The starting design was a 68-residue minibinder of four helices, directed against a methyltransferase family protein from Actinomycetes.

Target sequence: MTDTAHDPTGGHTDANEFWEERYRDGGGHGGDRPNARLPELVADLGPGAVLDLACGPGGDTLWFAGHGWHVTAVDISSAATTRLAERAAERGFGDRVRTERHDLAETFPTGEFDLVSAFYLHTPFELDRVSVLRTAARALRPGGHLLVVDHNDVAPWMSVDDGHRFPTPQEIADALALDPAEWTTVRADRPRREATGPDGTTATVTDGVLLIRRS

Starting design: SRREEELYRQMMMFADQMEDPEDREEMRRLIRESAEEGDWSEAIYILLSYFGSPDWFQLLTLLYQAIR

A model of the two together, with the target as the first chain:
Amino acid sequence: MTDTAHDPTGGHTDANEFWEERYRDGGGHGGDRPNARLPELVADLGPGAVLDLACGPGGDTLWFAGHGWHVTAVDISSAATTRLAERAAERGFGDRVRTERHDLAETFPTGEFDLVSAFYLHTPFELDRVSVLRTAARALRPGGHLLVVDHNDVAPWMSVDDGHRFPTPQEIADALALDPAEWTTVRADRPRREATGPDGTTATVTDGVLLIRRS
Amino acid sequence: SRREEELYRQMMMFADQMEDPEDREEMRRLIRESAEEGDWSEAIYILLSYFGSPDWFQLLTLLYQAIR
């Protein structure tokens, strides 16, 4: 007899078990490629030690590992981190990828990094992003960088537009309130790219890019 | 609410795009349960992981933030 009947805090349902197994078996399409902006944004950085915040299926992690980085990849999903560790080993990157399960609202990995990467750290779970990003900045080695890439406009395939606005890169930098004697904003801009919506419609969207260097 | 109805409709639209019939049925079941409980976080996370598109997730995250 299993103990699942008395675990009221486990958050496990029949649906959750189905999707964890489906994800573990490689279902879906996530993780096949890095985020589009990643290669250009880190072209002049590293390689070195990188922390991949909310790594998900791991497209960025596998790209980093394939380009000489030593990656710590974290996500709230144990299925995602387990699957990513398996994919890294299969590609021969086992020595360069370490996965850790973290709910970033409660814990943060130990260590010091040359780069912390946060791509689209927008989560349906409760998360104080500013607090997490401050912690990330303090985890940088001297000369290290915090890279934040966010959505910065509402895509045109939104059928409900009620005035939601993403903070700009400068607004994020201001909210972090890092000591300018120690952290310097190197980039804060809103570049555009092509995106494809769920029905195949394409549109130009805006990202927010924030790059901060620790002295 | 009106925003909750729109979130439900959008999530069902994404579920309908899943190619595997069992995946579609299980996702529809989860969306109904999420609506009954008023907590959409798990269903949104699974849809993001399945499709791997932050641009699609932008829609779901915005709708969910609007009802919280």

The binder's second helix lay against target Phe18, Trp19 and Arg22. Its third reached across to target Asp75, Pro124 and Phe125, while its fourth sat among target His151, Met158, Arg193 and Pro198. All structures and binding changes described here were predicted by computation, and none was observed in an experiment.

Each candidate carried one or two swaps, always in the binder, and was compared with the parent, meaning the best design up to that point.

## Candidate 1: S53N

S53N was a probable improvement in predicted binding. Ser53, in the loop before the binder's fourth helix, had no steady partner, and asparagine only grazed target Thr196. Binder Tyr45 also lost touch with target Ile76. These contacts did not explain the gain, but the swap was carried forward.

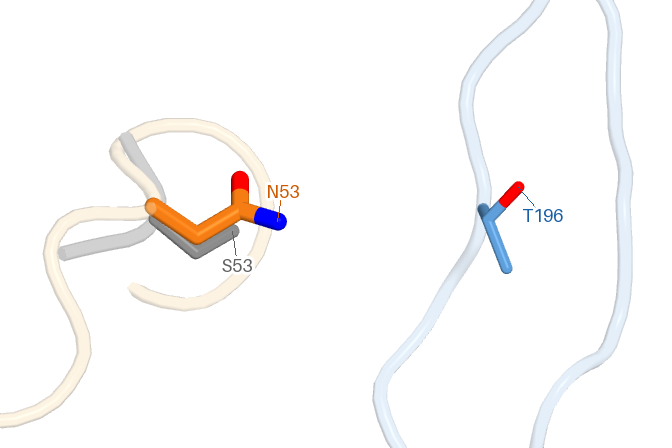
S53N beside target Thr196, with the old side chain in gray, the new one in orange and the target in blue. Dashes in these pictures mark polar contacts in a single prediction; only those that persist from model to model count as bonds in the text.

## Candidate 2: Y45I and W56F

With Y45I and W56F, the binder's modelled hold loosened, and the parent stayed. Tyr45, on the third helix, had hydrogen-bonded to target Asp75 and rested against Ser77 and Phe125; isoleucine kept only Phe125. On the fourth helix, Phe56 still covered target Gly197 and Pro198 but lacked tryptophan's bond to the Thr196 backbone. Each swap removed a hydrogen-bond donor, so either could have contributed.

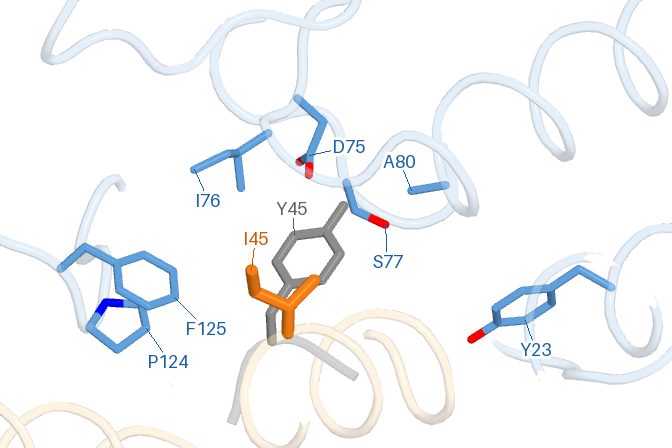
Y45I among target Asp75, Ser77, Pro124 and Phe125.

## Candidate 3: I44L

The I44L variant was predicted to bind worse and was dropped. Ile44, on the third helix, had leaned on target Pro124, whereas leucine found no lasting contact, and binder Tyr45 came away from target Phe125. The two side chains are equal in size but branch at different carbons, suggesting that shape mattered here.

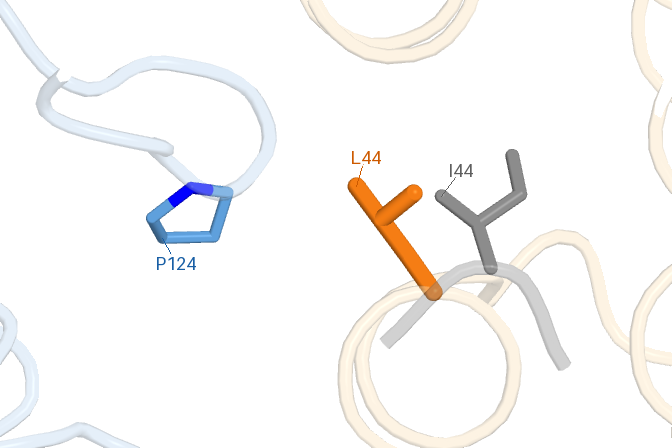
I44L next to target Pro124.

## Candidate 4: L30I and I44L

For L30I with I44L, computed affinity declined from the parent, and neither was kept. On the second helix, Ile30 settled against target Ala15 and Trp19, which leucine had only brushed. Leu44 did reach target Pro124 this time, while binder Arg68 lost its salt bridge to target Glu126. Both candidates with Leu44 had fallen behind, so merely touching the proline was apparently not enough.

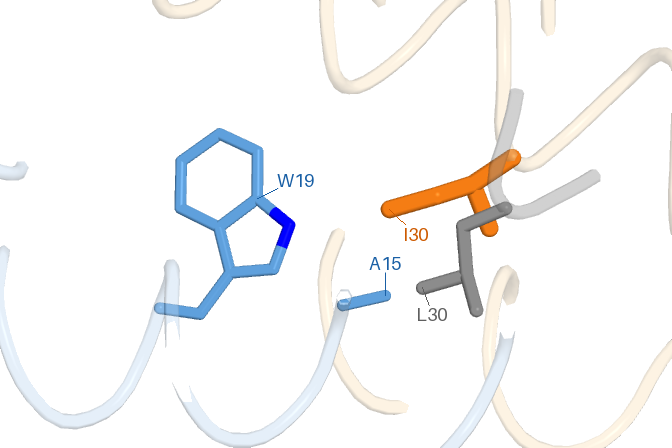
L30I beside target Ala15 and Trp19.

## Candidate 5: W56I

The W56I mutant looked like a step backward in the prediction and was set aside. Tryptophan had spread its ring over target Gly197 and Pro198 and donated a hydrogen bond to the Thr196 backbone. The smaller isoleucine, which has no side-chain donor, held none of these contacts. New backbone bonds, from binder Gln17 to target Pro198 and binder Gln65 to target Thr123, seemingly did not compensate.

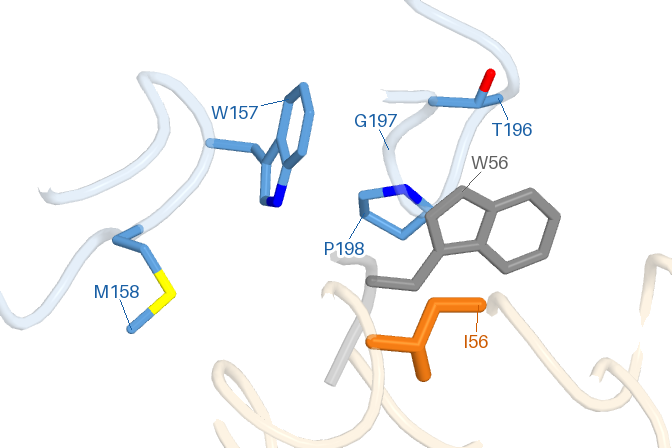
W56I near target Thr196, Gly197 and Pro198.

## Candidate 6: W56F

For W56F alone, the predicted call was reduced binding, so Trp56 remained. Phenylalanine preserved the packing against target Gly197 and Pro198 but could not bond to the Thr196 backbone. This pointed to a role for tryptophan's ring NH, although a salt bridge between binder Glu22 and target Arg22 also disappeared.

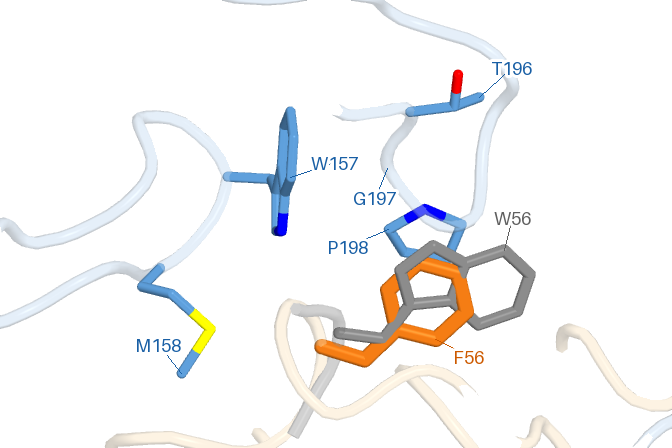
W56F near target Trp157, Thr196, Gly197 and Pro198.

## Candidate 7: E42M and Q58K

E42M with Q58K was a probable impairment in modelled binding and was discarded. Glu42, on the third helix, had lightly touched target Pro8 and Asn16. Gln58, on the fourth, had lain against target His151 and bonded to the Asp153 backbone. The candidate could not be placed reliably on the target, so its new contacts were unknown and neither swap could be singled out.

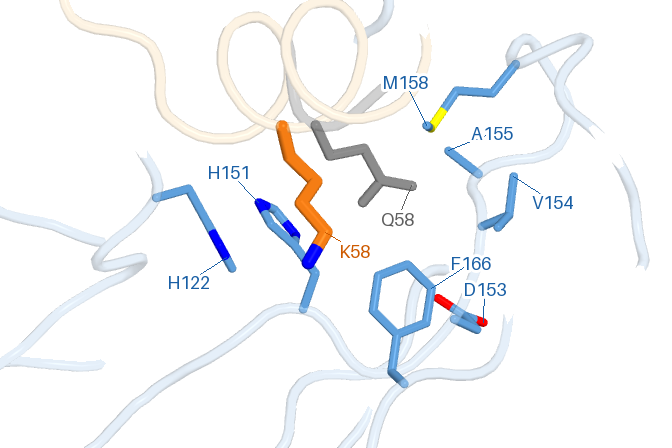
Q58K among target His122, His151, Asp153 and Phe166.

## Candidate 8: E6N and Y50S

With E6N and Y50S, the predicted grip slackened, and the parent stood. Glu6, on the first helix, had scarcely reached target Ser159. Tyr50, on the third, had packed against target Trp19 and Gly28, its backbone bonding to those of His29 and Gly30. No trustworthy arrangement emerged for the candidate. Losing the aromatic ring was a plausible cause, though it was not tested alone.

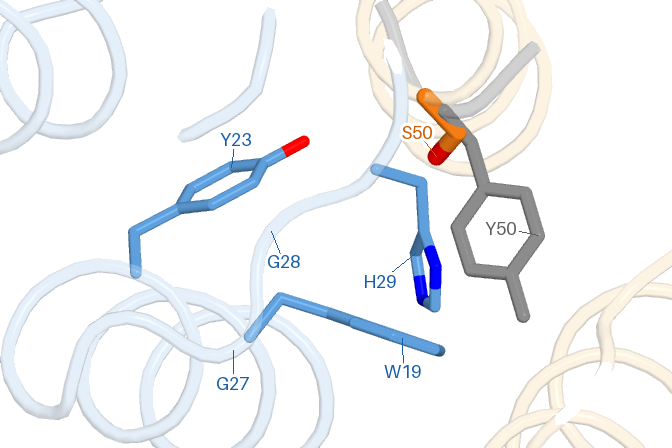
Y50S beside target Trp19, Gly28 and His29.

## Candidate 9: S49F and T61I

The variant with S49F and T61I was expected to bind better and became the parent. On the third helix, Ser49 had touched and hydrogen-bonded to target Tyr23. Phenylalanine gave up the bond but kept the packing and extended it to target Gly56, Pro57 and Ala80. On the fourth helix, Ile61 retained threonine's contact with target His122 and added Thr123. Broader nonpolar contact at either site may have helped.

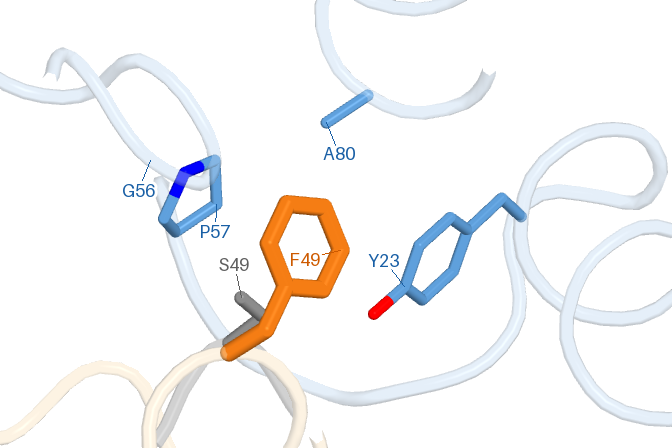
S49F among target Tyr23, Gly56, Pro57 and Ala80.

## Candidate 10: S41V and W56I

For S41V with W56I, computed affinity showed no real departure from the parent, which was retained. Val41, on the third helix, added target Pro8 to serine's contacts with Pro124 and Phe125. Ile56 again lost tryptophan's contacts, and binder Tyr45 lost its bond to target Asp75. Since W56I alone had hurt an earlier parent, valine may have offset a cost, though the backgrounds differed.

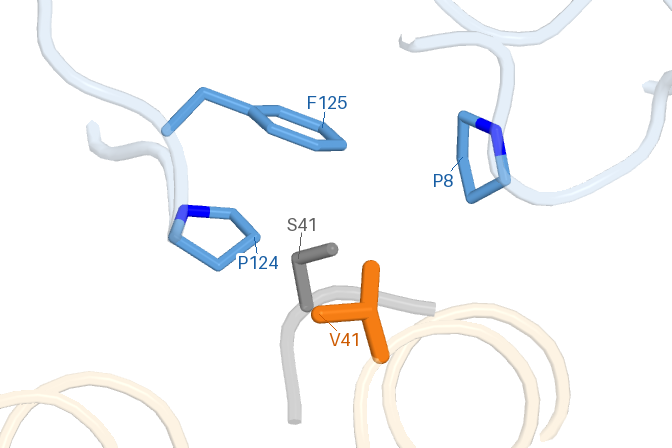
S41V beside target Pro8, Pro124 and Phe125.

## Candidate 11: Y45E and W56I

The mutant with Y45E and W56I looked like a large step backward in predicted binding and was rejected. Tyr45 had met target Pro8, Ser77 and Phe125 and bonded to Asp75; glutamate kept only Phe125. Ile56 had no stable partner. Replacing a hydrogen-bond donor with a negative charge near an aspartate probably compounded the loss of the tryptophan.

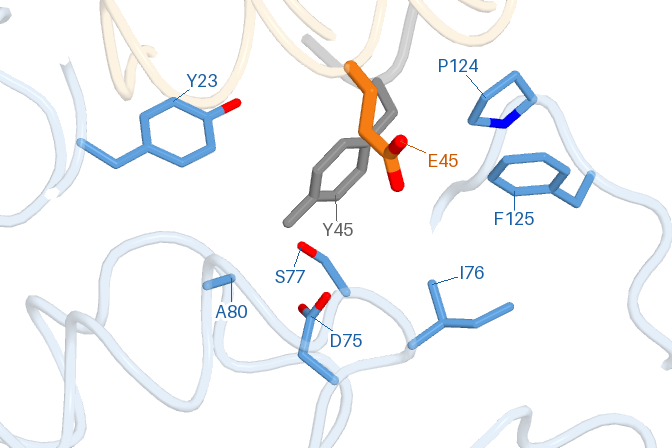
Y45E among target Asp75, Ser77 and Phe125.

## Candidate 12: I46R and L60Q

For I46R with L60Q, the predicted call was sharply reduced binding, and both were dropped. Ile46, on the third helix, had rested on target Trp19. Arginine kept that contact, reached target Tyr23 and paired with Glu20, but came close to the target's positive Arg83. On the fourth helix, Leu60 had skimmed target Met158, whereas glutamine bonded to the target's Tyr120 backbone.

The binder shifted, pulling its Ser41 and Ile44 off target Pro124. The new polar bonds were apparently poor compensation for that displacement and the nearby like charge.

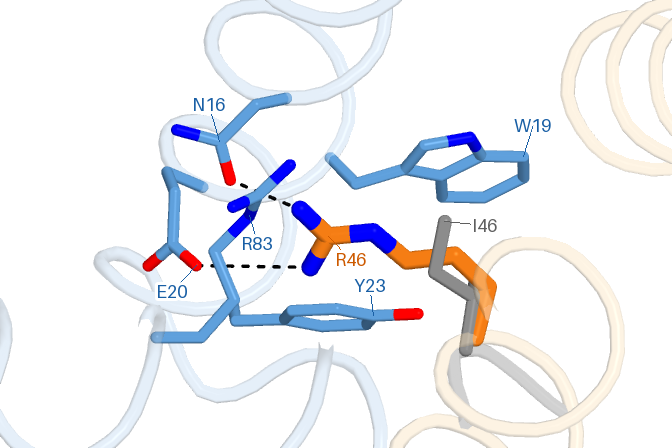
I46R near target Trp19, Glu20, Tyr23 and Arg83, with the old binder laid onto the new pose.

## Candidate 13: F49N and W56I

F49N with W56I was a probable impairment in computed binding and went no further. Asn49 kept target Tyr23 but let go of Gly56, Pro57 and Ala80, a largely nonpolar patch ill suited to a short amide. Ile56 did touch target Gly197 and Pro198 here, without the bond to Thr196. Because W56I had been costly alone, asparagine's share remained uncertain.

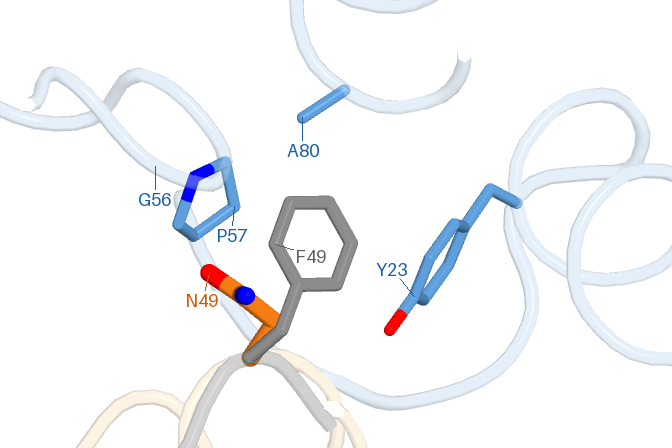
F49N among target Tyr23, Gly56, Pro57 and Ala80.

## Candidate 14: Q10M and Q65R

With Q10M and Q65R, the modelled hold weakened, leaving the parent in place. Gln10, on the first helix, had hydrogen-bonded to target Ser159, while methionine made only glancing contact with Met158 and Val160. Binder Arg65, on the fourth helix, preserved glutamine's bond to the target's Thr123 backbone. The lost bond to serine offered one explanation, but the added charge could not be excluded.

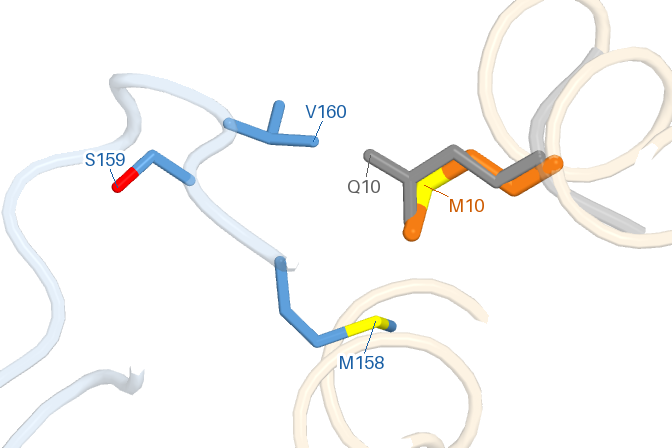
Q10M beside target Met158, Ser159 and Val160.

## Candidate 15: Q17R and F49L

The variant with Q17R and F49L was predicted to bind better, and both swaps were adopted. On the first helix, Gln17 had hardly met target Pro198, whereas arginine lay against it and bonded to its backbone. Leu49 kept phenylalanine's contacts with target Tyr23, Gly56, Pro57 and Ala80, so covering that patch did not require a ring. Binder Tyr45 also gained target Ile76 and Pro124. The benefit could have come from either swap.

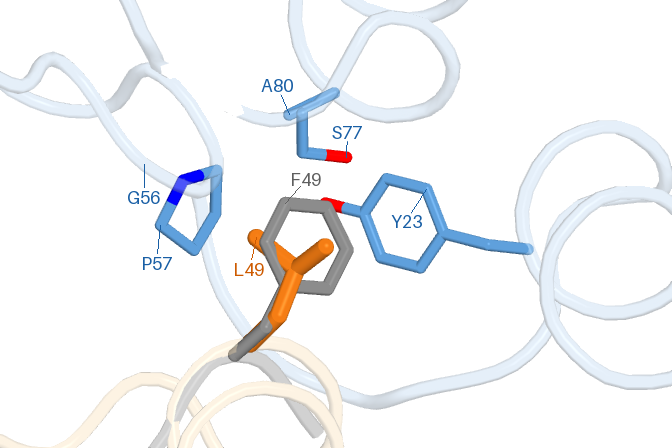
F49L among target Tyr23, Gly56, Pro57 and Ala80.

## Candidate 16: D23E

For D23E, computed affinity stayed about level with the parent, and the swap was not kept. On the second helix, the longer glutamate preserved the salt bridge to target Arg22 and the contact with Trp19, trading packing against Arg22 for packing against Phe18. Either acid seemed able to serve here.

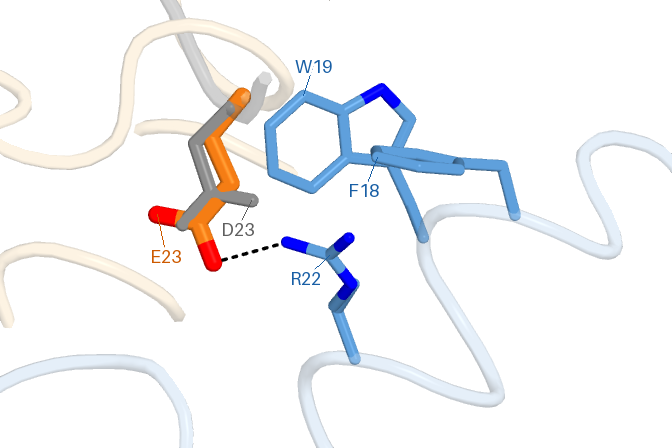
D23E beside target Phe18, Trp19 and Arg22.

## Candidate 17: D55K

The D55K mutant looked like a major setback in the prediction and was rejected. Asp55, on the fourth helix, had formed a salt bridge with target Arg193, a hydrogen bond with His151 and, through its own backbone, another with Trp157. With lysine, the binder had no dependable placement. Putting a positive charge where the target offered an arginine likely turned attraction into repulsion.

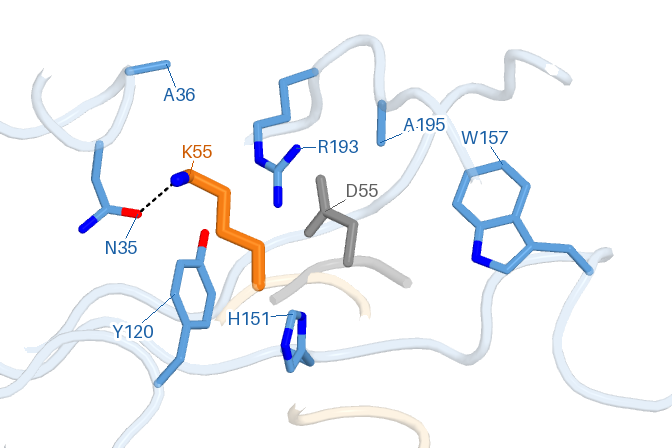
D55K among target His151, Trp157 and Arg193.

## Candidate 18: L48Y and Q58L

For L48Y with Q58L, the predicted call was enhanced binding, and both were kept. On the third helix, Leu48 had lacked a steady partner, while tyrosine reached target Pro57. Binder Gln58 had touched target His151 and Met158 and hydrogen-bonded to the histidine. Leucine surrendered the bond, kept both contacts and added target His122 and Phe166. A site lined by rings and a methionine plausibly suited a nonpolar side chain, although neither swap was tested separately.

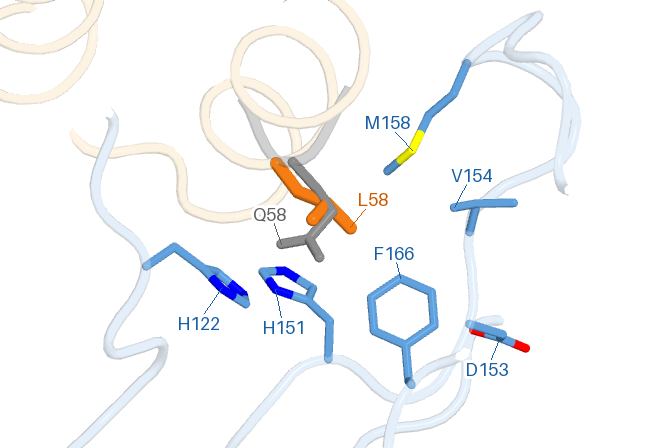
Q58L among target His122, His151, Met158 and Phe166.

## The resulting design

Candidate 18 was the best overall, with far better predicted binding than the start and a confidently modelled interface. It carried Q17R, L48Y, S49L, S53N, Q58L and T61I.

Final sequence: SRREEELYRQMMMFADRMEDPEDREEMRRLIRESAEEGDWSEAIYILYLYFGNPDWFLLLILLYQAIR

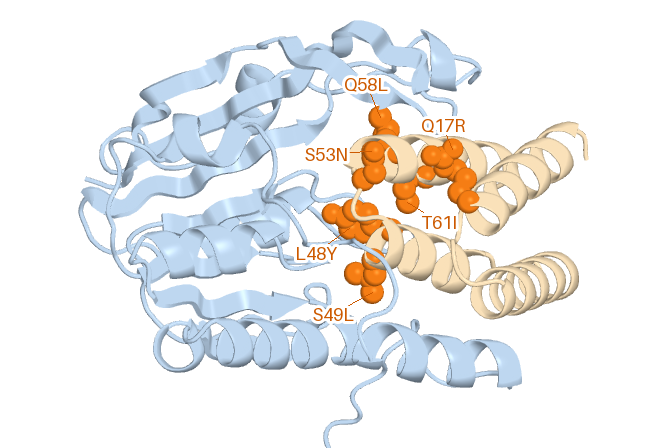
The whole final complex, with the target in pale blue, the binder in pale orange and side chains that differ from the start as orange spheres.

## What the target wanted

The predictions favored keeping an acid at binder position 55, facing target Arg193, and tryptophan at 56, where it both covered target Pro198 and bonded to the Thr196 backbone. They preferred isoleucine to leucine at 44, against target Pro124, and accepted either acid at 23, opposite target Arg22. Asparagine was favored over serine at 53, for no clear structural reason.

Evidence from paired swaps was less direct. It supported keeping binder Tyr45 by target Asp75 and binder Tyr50 by target Trp19. It also favored substantial nonpolar side chains at binder positions 49, 58 and 61, facing the target's Tyr23, His151 and Thr123 respectively, along with tyrosine at 48 and arginine at 17.

The predictions argued most strongly against reversing the charge at binder position 55 and against pairs that put a charge at 45 or 46. Shrinking the original aromatic side chains at 45, 50 or 56 never came with a gain. In general, they favored extending packing while leaving those anchors in place.